# Shaping a minibinder against a DUF1349 domain-containing protein

The starting design is a 66-residue minibinder that lays its first strand along a strand of its target, a DUF1349 domain-containing protein from Gammaproteobacteria. All structures and outcomes described here are computed predictions, untested by experiment.

Target sequence: MSGDYLPMMFDTWDTPFNQGELFLVNAMWGGDEWSVSYPGGETYRLPIPTGSKEILTLTVFHLETEGVYELRFLSASAFRVLDEGGLLDIWAEKKTEHNCFKVKGHGWSEESPVSFAMGSDDGFSYFITTSDDCVEVVCDRPPEIIFKQKLVPEVS

Starting design: GYYLVIYGLRVKGNQLAEVRAFVERQRRVRGAEVEYFIVPDPDDPEPDEDLRIFNVLIIALYPYPN

Co-folded model of the target and the binder:
Amino acid sequence: MSGDYLPMMFDTWDTPFNQGELFLVNAMWGGDEWSVSYPGGETYRLPIPTGSKEILTLTVFHLETEGVYELRFLSASAFRVLDEGGLLDIWAEKKTEHNCFKVKGHGWSEESPVSFAMGSDDGFSYFITTSDDCVEVVCDRPPEIIFKQKLVPEVS
Amino acid sequence: GYYLVIYGLRVKGNQLAEVRAFVERQRRVRGAEVEYFIVPDPDDPEPDEDLRIFNVLIIALYPYPN
């Protein structure tokens, strides 16, 4: 009887920071960094997307390795950055404890087919879970991962 | 409460209608407050507006689901 195939699929994406706590330090789309400050009625001030946006660079800090890494996505066709509360569909189906994985057939792809129409990895996106915000990137290949430096946090 | 989503898209000009439709669905169906910017990629020499790349930044505030 239980022959139901779930449409959402997960695939392995091995990274040096798949286990342990991961923090999103920065995101840079093209050469433009951005920050968002709210709430309290403040007007958002984000950089207008000038220049080429072919490269998306994420900087993460991984506590277990004490390492700062860059992820460079060449020719990413789409991305989103959001709180884990916006990802309930993914958390309901996810089986892995890894921070990074590939996912296909989830709510974003159904809501925004244009984001996945060209440039995906066979319909999969690259997903990064962090303690701050999660990042999901539609790109036809995995990012280049570059170890930048070791950083030992101060003990409080 | 609300949560913020930042979307970045690189689309062709003939896909902009779909992007605008996505934004309107987020507003109408999800109750989101959305601001967005559509800017042609200056490094793309493609003269056909339907085929040239546009960079789209979307900033959306969603209410948490009940």
């Amino acid at each position: 009887m239980s022959g139901d195939y779930l449409p959402m699929m997960f695939d392995t994406w091995d990274t040096p920071f798949n286990q342990g706590e991961l923090f999103l330090v920065n995101a840079m789309w093209g050469g433009d960094e951005w920050s968002v400050s709210y709430p309290g009625g403040e007007t958002y001030r984000l950089p207008i997307p000038t220049g080429s946006k072919e490269i998306l660079t994420l900087t993460v800090f991984h506590l277990e390795t004490e390492g700062v890494y860059e992820l460079r996505f060449l020719s990413a066709s789409a991305f989103r950055v959001l709180d884990e509360g916006g990802l309930l569909d993914i958390w309901a189906e996810k089986k892995t404890e890894h921070n990074c994985f590939k996912v296909k057939g989830h709510g974003w792809s159904e809501e925004s087919p244009v984001s996945f129409a060209m440039g995906s990895d066979d319909g999969f996106s690259y997903f990064i879970t962090t303690s701050d915000d999660c990042v999901e990137v539609v790109c036809d290949r995995p990012p280049e991962i570059i170890f930048k430096q070791k950083l030992v946090p101060e003990v409080s | 409460g609300y949560y913020l989503v930042i979307y970045g898209l690189r689309v062709k000009g003939n896909q902009l209608a779909e992007v605008r439709a996505f934004v309107e669905r987020q507003r109408r169906v999800r109750g989101a407050e959305v601001e967005y910017f559509i800017v042609p990629d200056p490094d793309d020499p493609e003269p056909d507006e339907d085929l040239r790349i546009f960079n789209v930044l979307i900033i959306a505030l969603y209410p948490y689901p009940n």

Backbone hydrogen bonds join binder I6, G8 and R10 to target V81, F79 and S77, respectively. The binder's helix rests against target E111, S112 and V114, while its second and third strands reach target P49. Each variant is made from the working design, the best so far, and compared with it.

## The paired strand

Would the I6F/G8Y variant lose grip on the target?

Yes, its predicted grip loosens greatly. Binder F6 trades target W34 and V36 for L46 and V81, and Y8 adds a ring against target W29, P49 and F79. Both backbone bonds survive, but binder K12 and Q15 lose their contacts. The bulkier pair may shift the binder's seating, though neither mutation can be blamed separately.

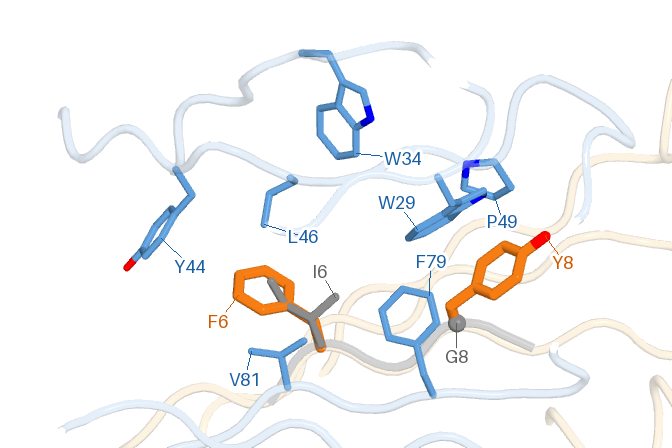
I6F/G8Y near target W29, L46, F79 and V81, with old side chains in gray, new ones in orange and target residues in blue. Each close-up shows one of several predicted models, with close polar atoms joined by dashes; a bond that most other predictions lack is treated as absent in the text.

Would the binder bind better or worse after G8A/F37V?

Worse, according to the prediction. Binder A8 adds a methyl group against target W29 and F79, and V37 sits against target P49, which F37 only grazes. Binder D41, however, loses its hydrogen bond to the target K53 backbone. Even a methyl may crowd position 8, but F37V could also be responsible.

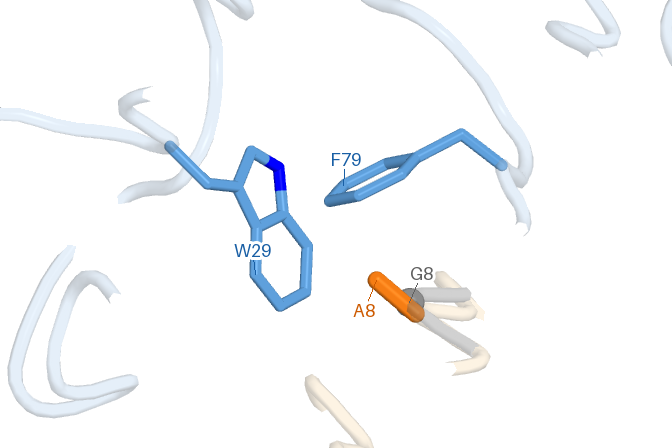
G8A beside target W29 and F79.

Should L4W/I6S bind worse than the working design?

No, it is predicted to bind about as well. Binder W4 keeps the leucine's contact with target V36, reaches target P39 and hydrogen-bonds to the target S37 backbone. Binder S6 retains the backbone bond to target V81 but gives up the isoleucine's packing on W34 and V36. Gain and loss may cancel, and the starting design stays in place.

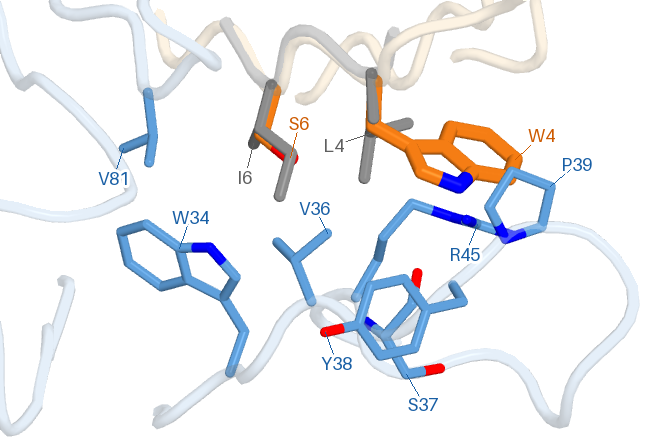
L4W/I6S with target W34, V36, S37, P39 and V81.

## The helix, loops and neighboring strands

If A21D/Y64R were made, would the binder's hold weaken?

No, it is predicted to tighten. In the binder's tail, Y64 hydrogen-bonds to target D83 and lies against G85; R64 instead forms a salt bridge with D83, and neighboring P65 gains contact with target L88. Helix position 21 makes no lasting contact as either residue. The charge pair is a plausible explanation, although it is not tested alone. Both mutations enter the working design.

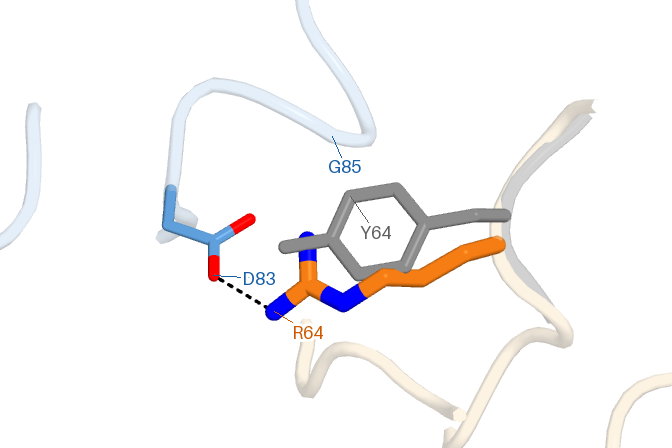
Y64R beside target D83 and G85.

With F54Y, would the binder hold the target more tightly or less?

Neither, the computed binding is similar. This position on the binder's third strand has no consistent target contact with or without the hydroxyl. Binder V39 and N55 regain contacts with target P49 and G51 to no clear benefit, and F54 stays.

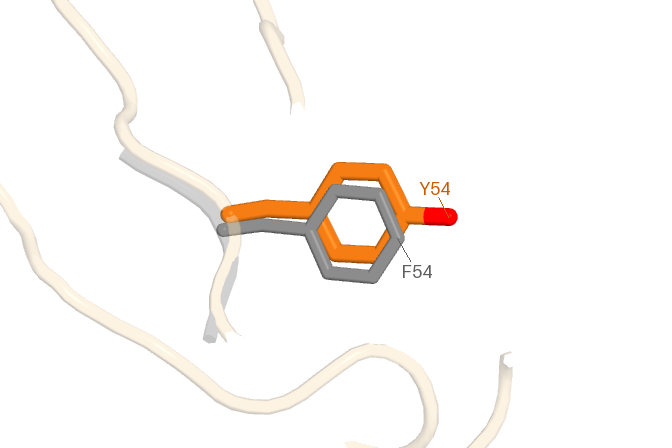
F54Y, with no target residue near enough to draw.

Is V39L/R64E expected to bind less well than the working design?

Yes, predicted binding is weaker. Binder L39, on the second strand, settles against target P49, which the valine only brushes. Binder E64 loses the salt bridge to target D83 and makes no stable replacement contact. Putting an acid near that aspartate probably costs something, though the leucine may contribute too.

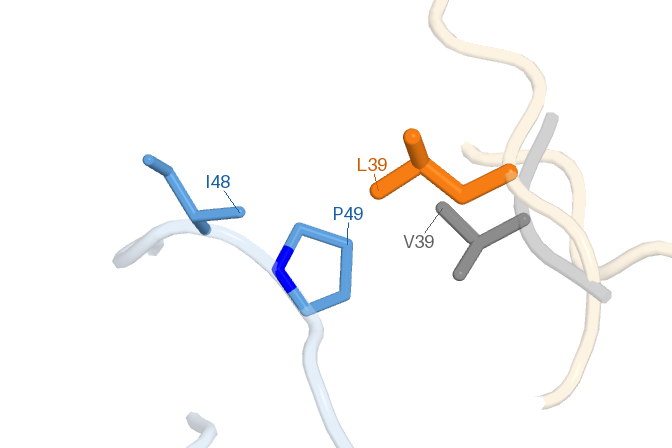
V39L near target I48 and P49.

Would V39E alone loosen the binder's grip?

No, the modelled grip tightens. Binder V39 lightly touches target I48 and P49, while E39 just skims P49. No new salt bridge or hydrogen bond appears, so the contacts do not explain the gain. V39E is carried forward.

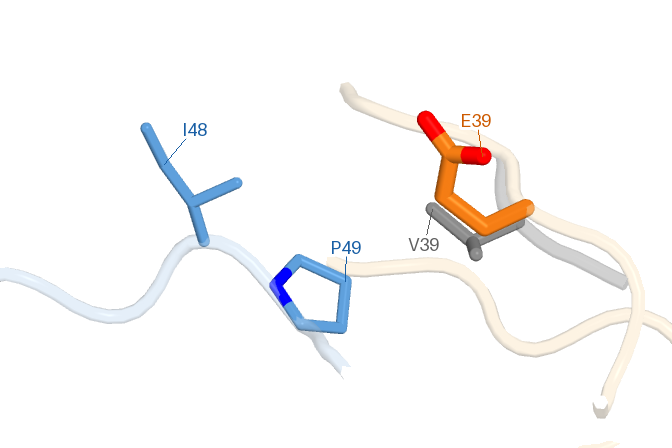
V39E near target I48 and P49.

Is the binder better or worse off with V19S/D41S?

Worse off, the prediction says. Helix position 19 makes only glancing contact with target V114 as either residue. In a binder loop, D41 rests on target S52 and hydrogen-bonds to the K53 backbone, and S41 keeps neither interaction. Binder D44 also comes close to the like-charged target E54. A poorly anchored loop could explain the drop, as could the loss of a hydrophobic helix residue.

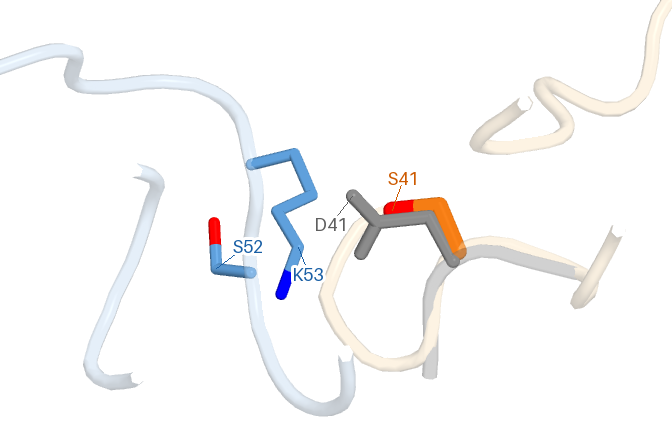
D41S near target S52 and K53.

Should V56Q fall below the working design in binding?

Yes, it is predicted to fall far below. Binder V56, on the third strand, has only marginal contact with target W29, and with glutamine the binder cannot be placed reliably on the target. Valine favors strands and packs well in protein cores, so its role may be to support the binder's own fold.

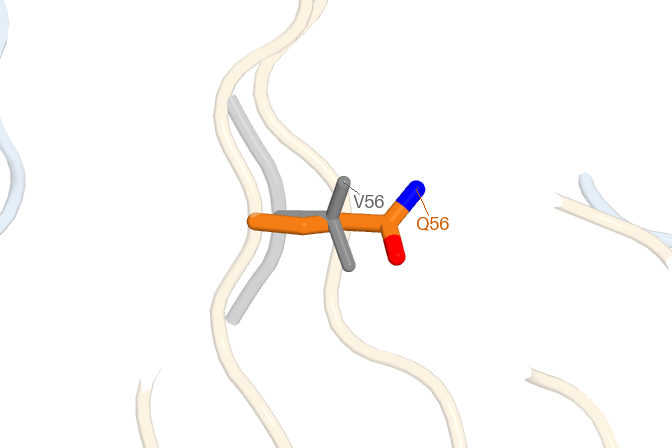
V56Q laid onto the earlier design's pose, with no target residue near enough to draw.

## The binder's sheet and its supporting contacts

Would the L4R/N55Y variant lose hold of the target?

No, its hold is expected to strengthen. In the working design, binder N55 lies against target K53; Y55 keeps that contact and adds W29, a natural partner for an aromatic ring. Binder R4, like the leucine, only grazes target V81, L82 and D83, but it also approaches the acidic D133. Ring packing and charge attraction may both help, and the pair joins the working design.

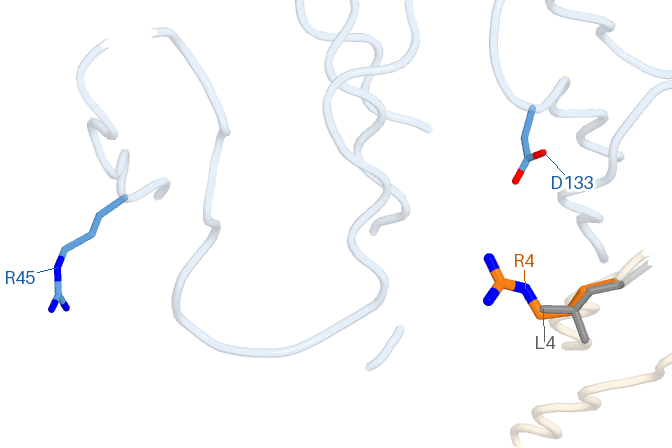
L4R near target R45 and D133.

Would binding improve or decline after R10L/Y55F?

It is predicted to decline. Binder L10 keeps its packing and backbone bond with target S77 but exchanges S75 for E54, putting a nonpolar group beside an acid. Binder F55 still meets target W29 and K53. Losing the positive charge or the hydroxyl could matter in these polar surroundings, and this variant cannot separate the two.

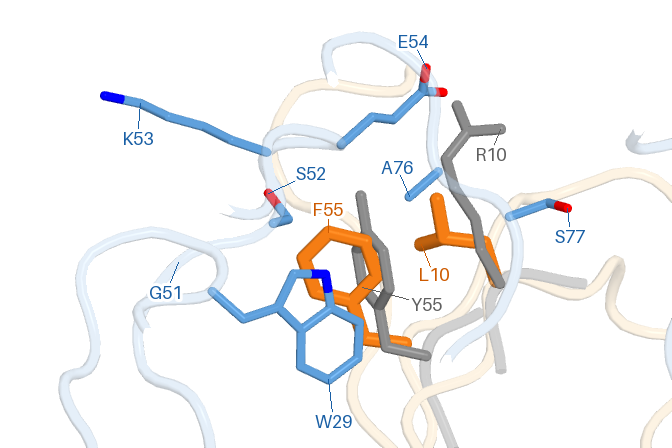
R10L/Y55F with target W29, K53, E54 and S77.

Should I6F/Y55R be a poorer binder than the working design?

Yes, in the model it is poorer. Binder F6 keeps the backbone bond to target V81 without adding packing. Binder R55 still touches target W29, but replaces the tyrosine's packing on K53 with a hydrogen bond to its backbone. Binder V19 and F22 also lose target P113. The ring may suit position 55 better, although F6 could account for the loss.

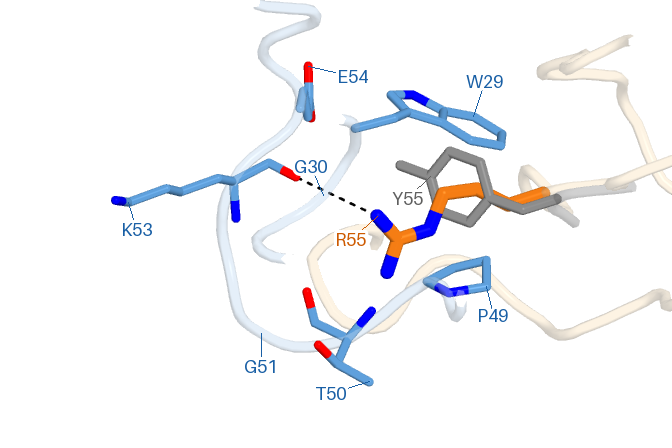
Y55R near target W29 and K53.

If V5Y/R30K were made, would the grip slacken?

Yes, the computed grip slackens sharply. Binder Y5 contacts target L82 as the valine does, but in the helix, K30 fails to keep the arginine's salt bridge to target E111. Binder F22 loses E111 too, and a new bridge from binder R4 to target D133 does not compensate. Lysine's shorter reach may release the helix, or the larger Y5 may displace it.

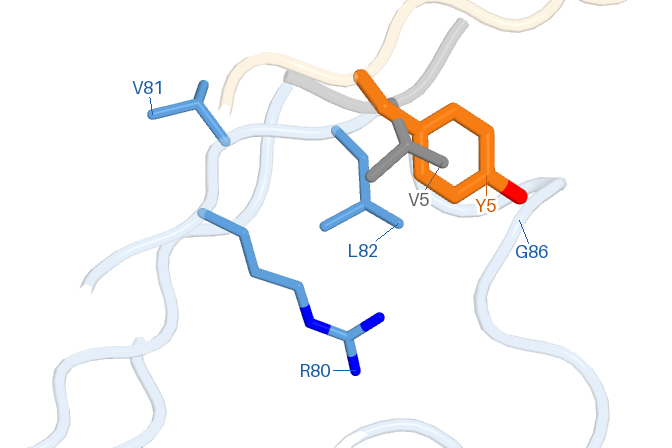
V5Y beside target R80, V81, L82 and G86.

## Around target W29, P49 and S77

Does the binder fare better or worse with G8V alone?

Much worse, in predicted binding. Binder V8 retains the backbone bond to target F79 and presses against W29 and F79, while binder R10 stops packing on target S77 and meets W29 instead. This single mutation suggests that the paired strand has little room for a side chain here, which also fits the results with alanine and tyrosine.

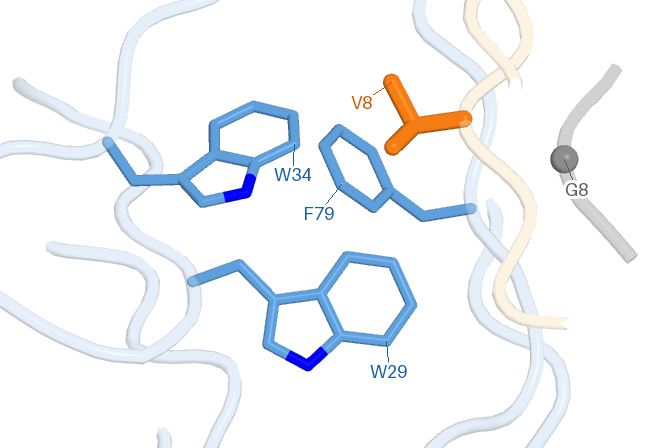
G8V among target W29, W34 and F79.

Is G8K/E39R likely to bind worse than the working design?

Yes, it is predicted to bind far worse. Binder K8 keeps the glycine's backbone bond, lies against target W29 and F79, and forms a salt bridge with target D32. Binder R39 loses the glutamate's faint contact with target K53, and binder R10 and Y55 lose packing on target S77 and K53, respectively. Crowding at position 8 may outweigh the new bridge, with the charge reversal possibly adding to the cost.

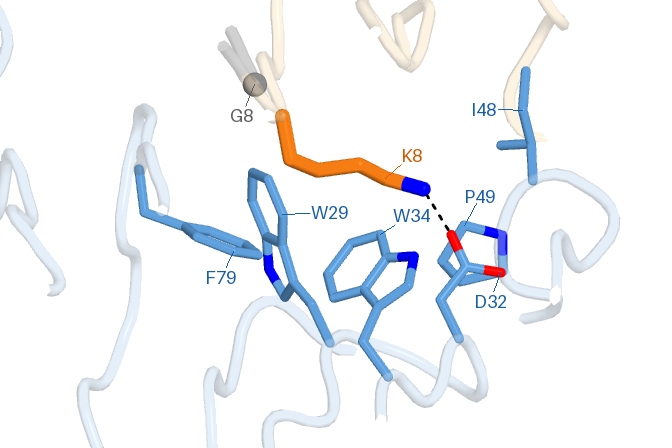
G8K with target W29, D32, W34 and F79.

Would E39L cost the binder some grip?

Yes, its grip is expected to loosen. Binder L39 makes real contact with target P49, whereas E39 now only brushes target K53, so packing does not explain the result. A loose attraction to that lysine, or a preference for a polar residue at the interface's rim, could explain why glutamate outperforms both valine and leucine.

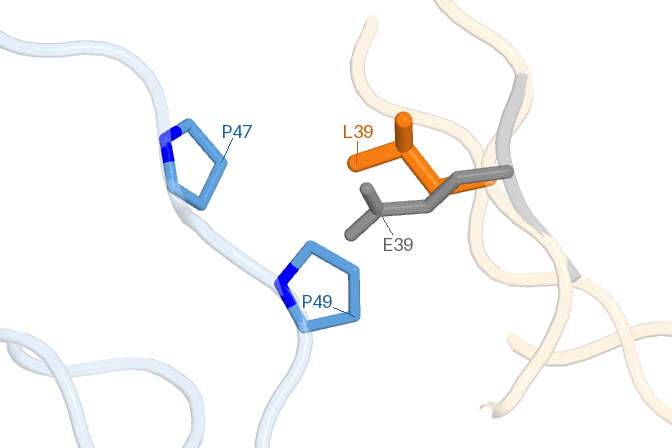
E39L near target P47 and P49, with the old binder laid onto the new pose.

Would the binder bind better or worse after R10K?

Neither, the prediction is about level. Binder K10 gives up the arginine's contact with target S75 but keeps the packing and backbone bond with S77. Either long, positive side chain seems to serve, and the working design retains R10.

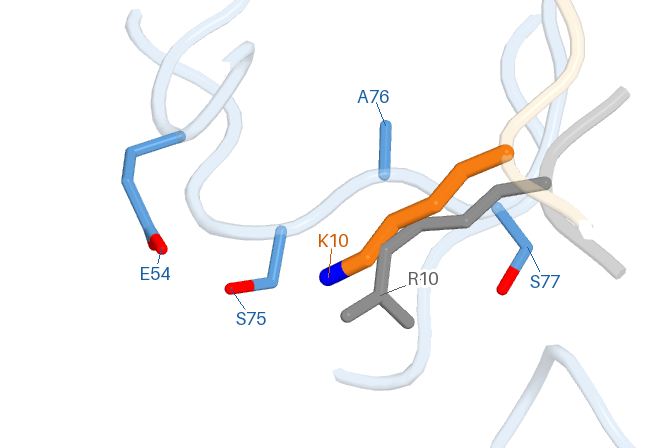
R10K near target E54, S75, A76 and S77.

## The resulting complex

The best design overall carries L4R/A21D/V39E/N55Y/Y64R. It is predicted to bind far better than the starting design, and its interface is modelled with confidence.

Final design: GYYRVIYGLRVKGNQLAEVRDFVERQRRVRGAEVEYFIEPDPDDPEPDEDLRIFYVLIIALYPRPN

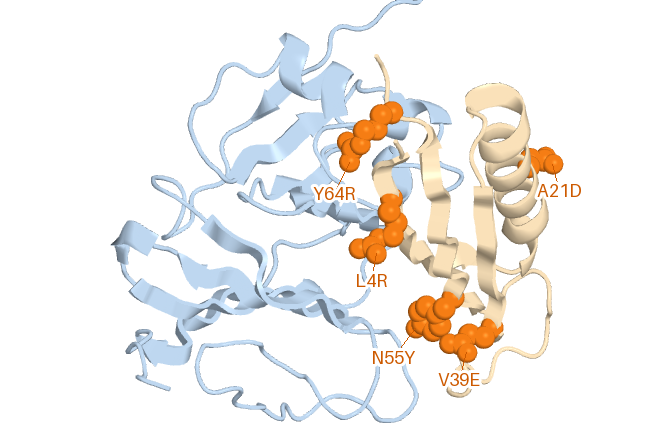
The whole final complex, with the target in pale blue, the binder in pale orange and side chains that differ from the start as orange spheres.

## What this target wants

The predictions favor a closely paired strand, with binder positions 6, 8 and 10 bonded through their backbones to target V81, F79 and S77. Position 8 does best as glycine, and position 10 accepts arginine or lysine. In the final model, hydrophobic and aromatic residues flank this pairing: binder V5 meets target L82, Y7 meets R80 and W108, and L9 meets A78, P113 and V114. Binder V19 and F22 cover target P113, while Y55 and L57 cover target W29.

Around that center, the favored design has arginine at binder positions 30 and 64, bridging to target E111 and D83, and at position 4, near target D133. The evidence for these arginines and for Y55 comes from paired mutations. Single mutations support glutamate at binder position 39 and valine at 56, though neither has much target contact.

The predictions argue against a side chain at binder position 8, glutamine at 56 and leucine at 39. Less certainly, they discourage phenylalanine at 6, an acid at 64 and the loss of D41 or R30. Extra contacts alone are a poor guide, since several variants add them and still lose predicted affinity.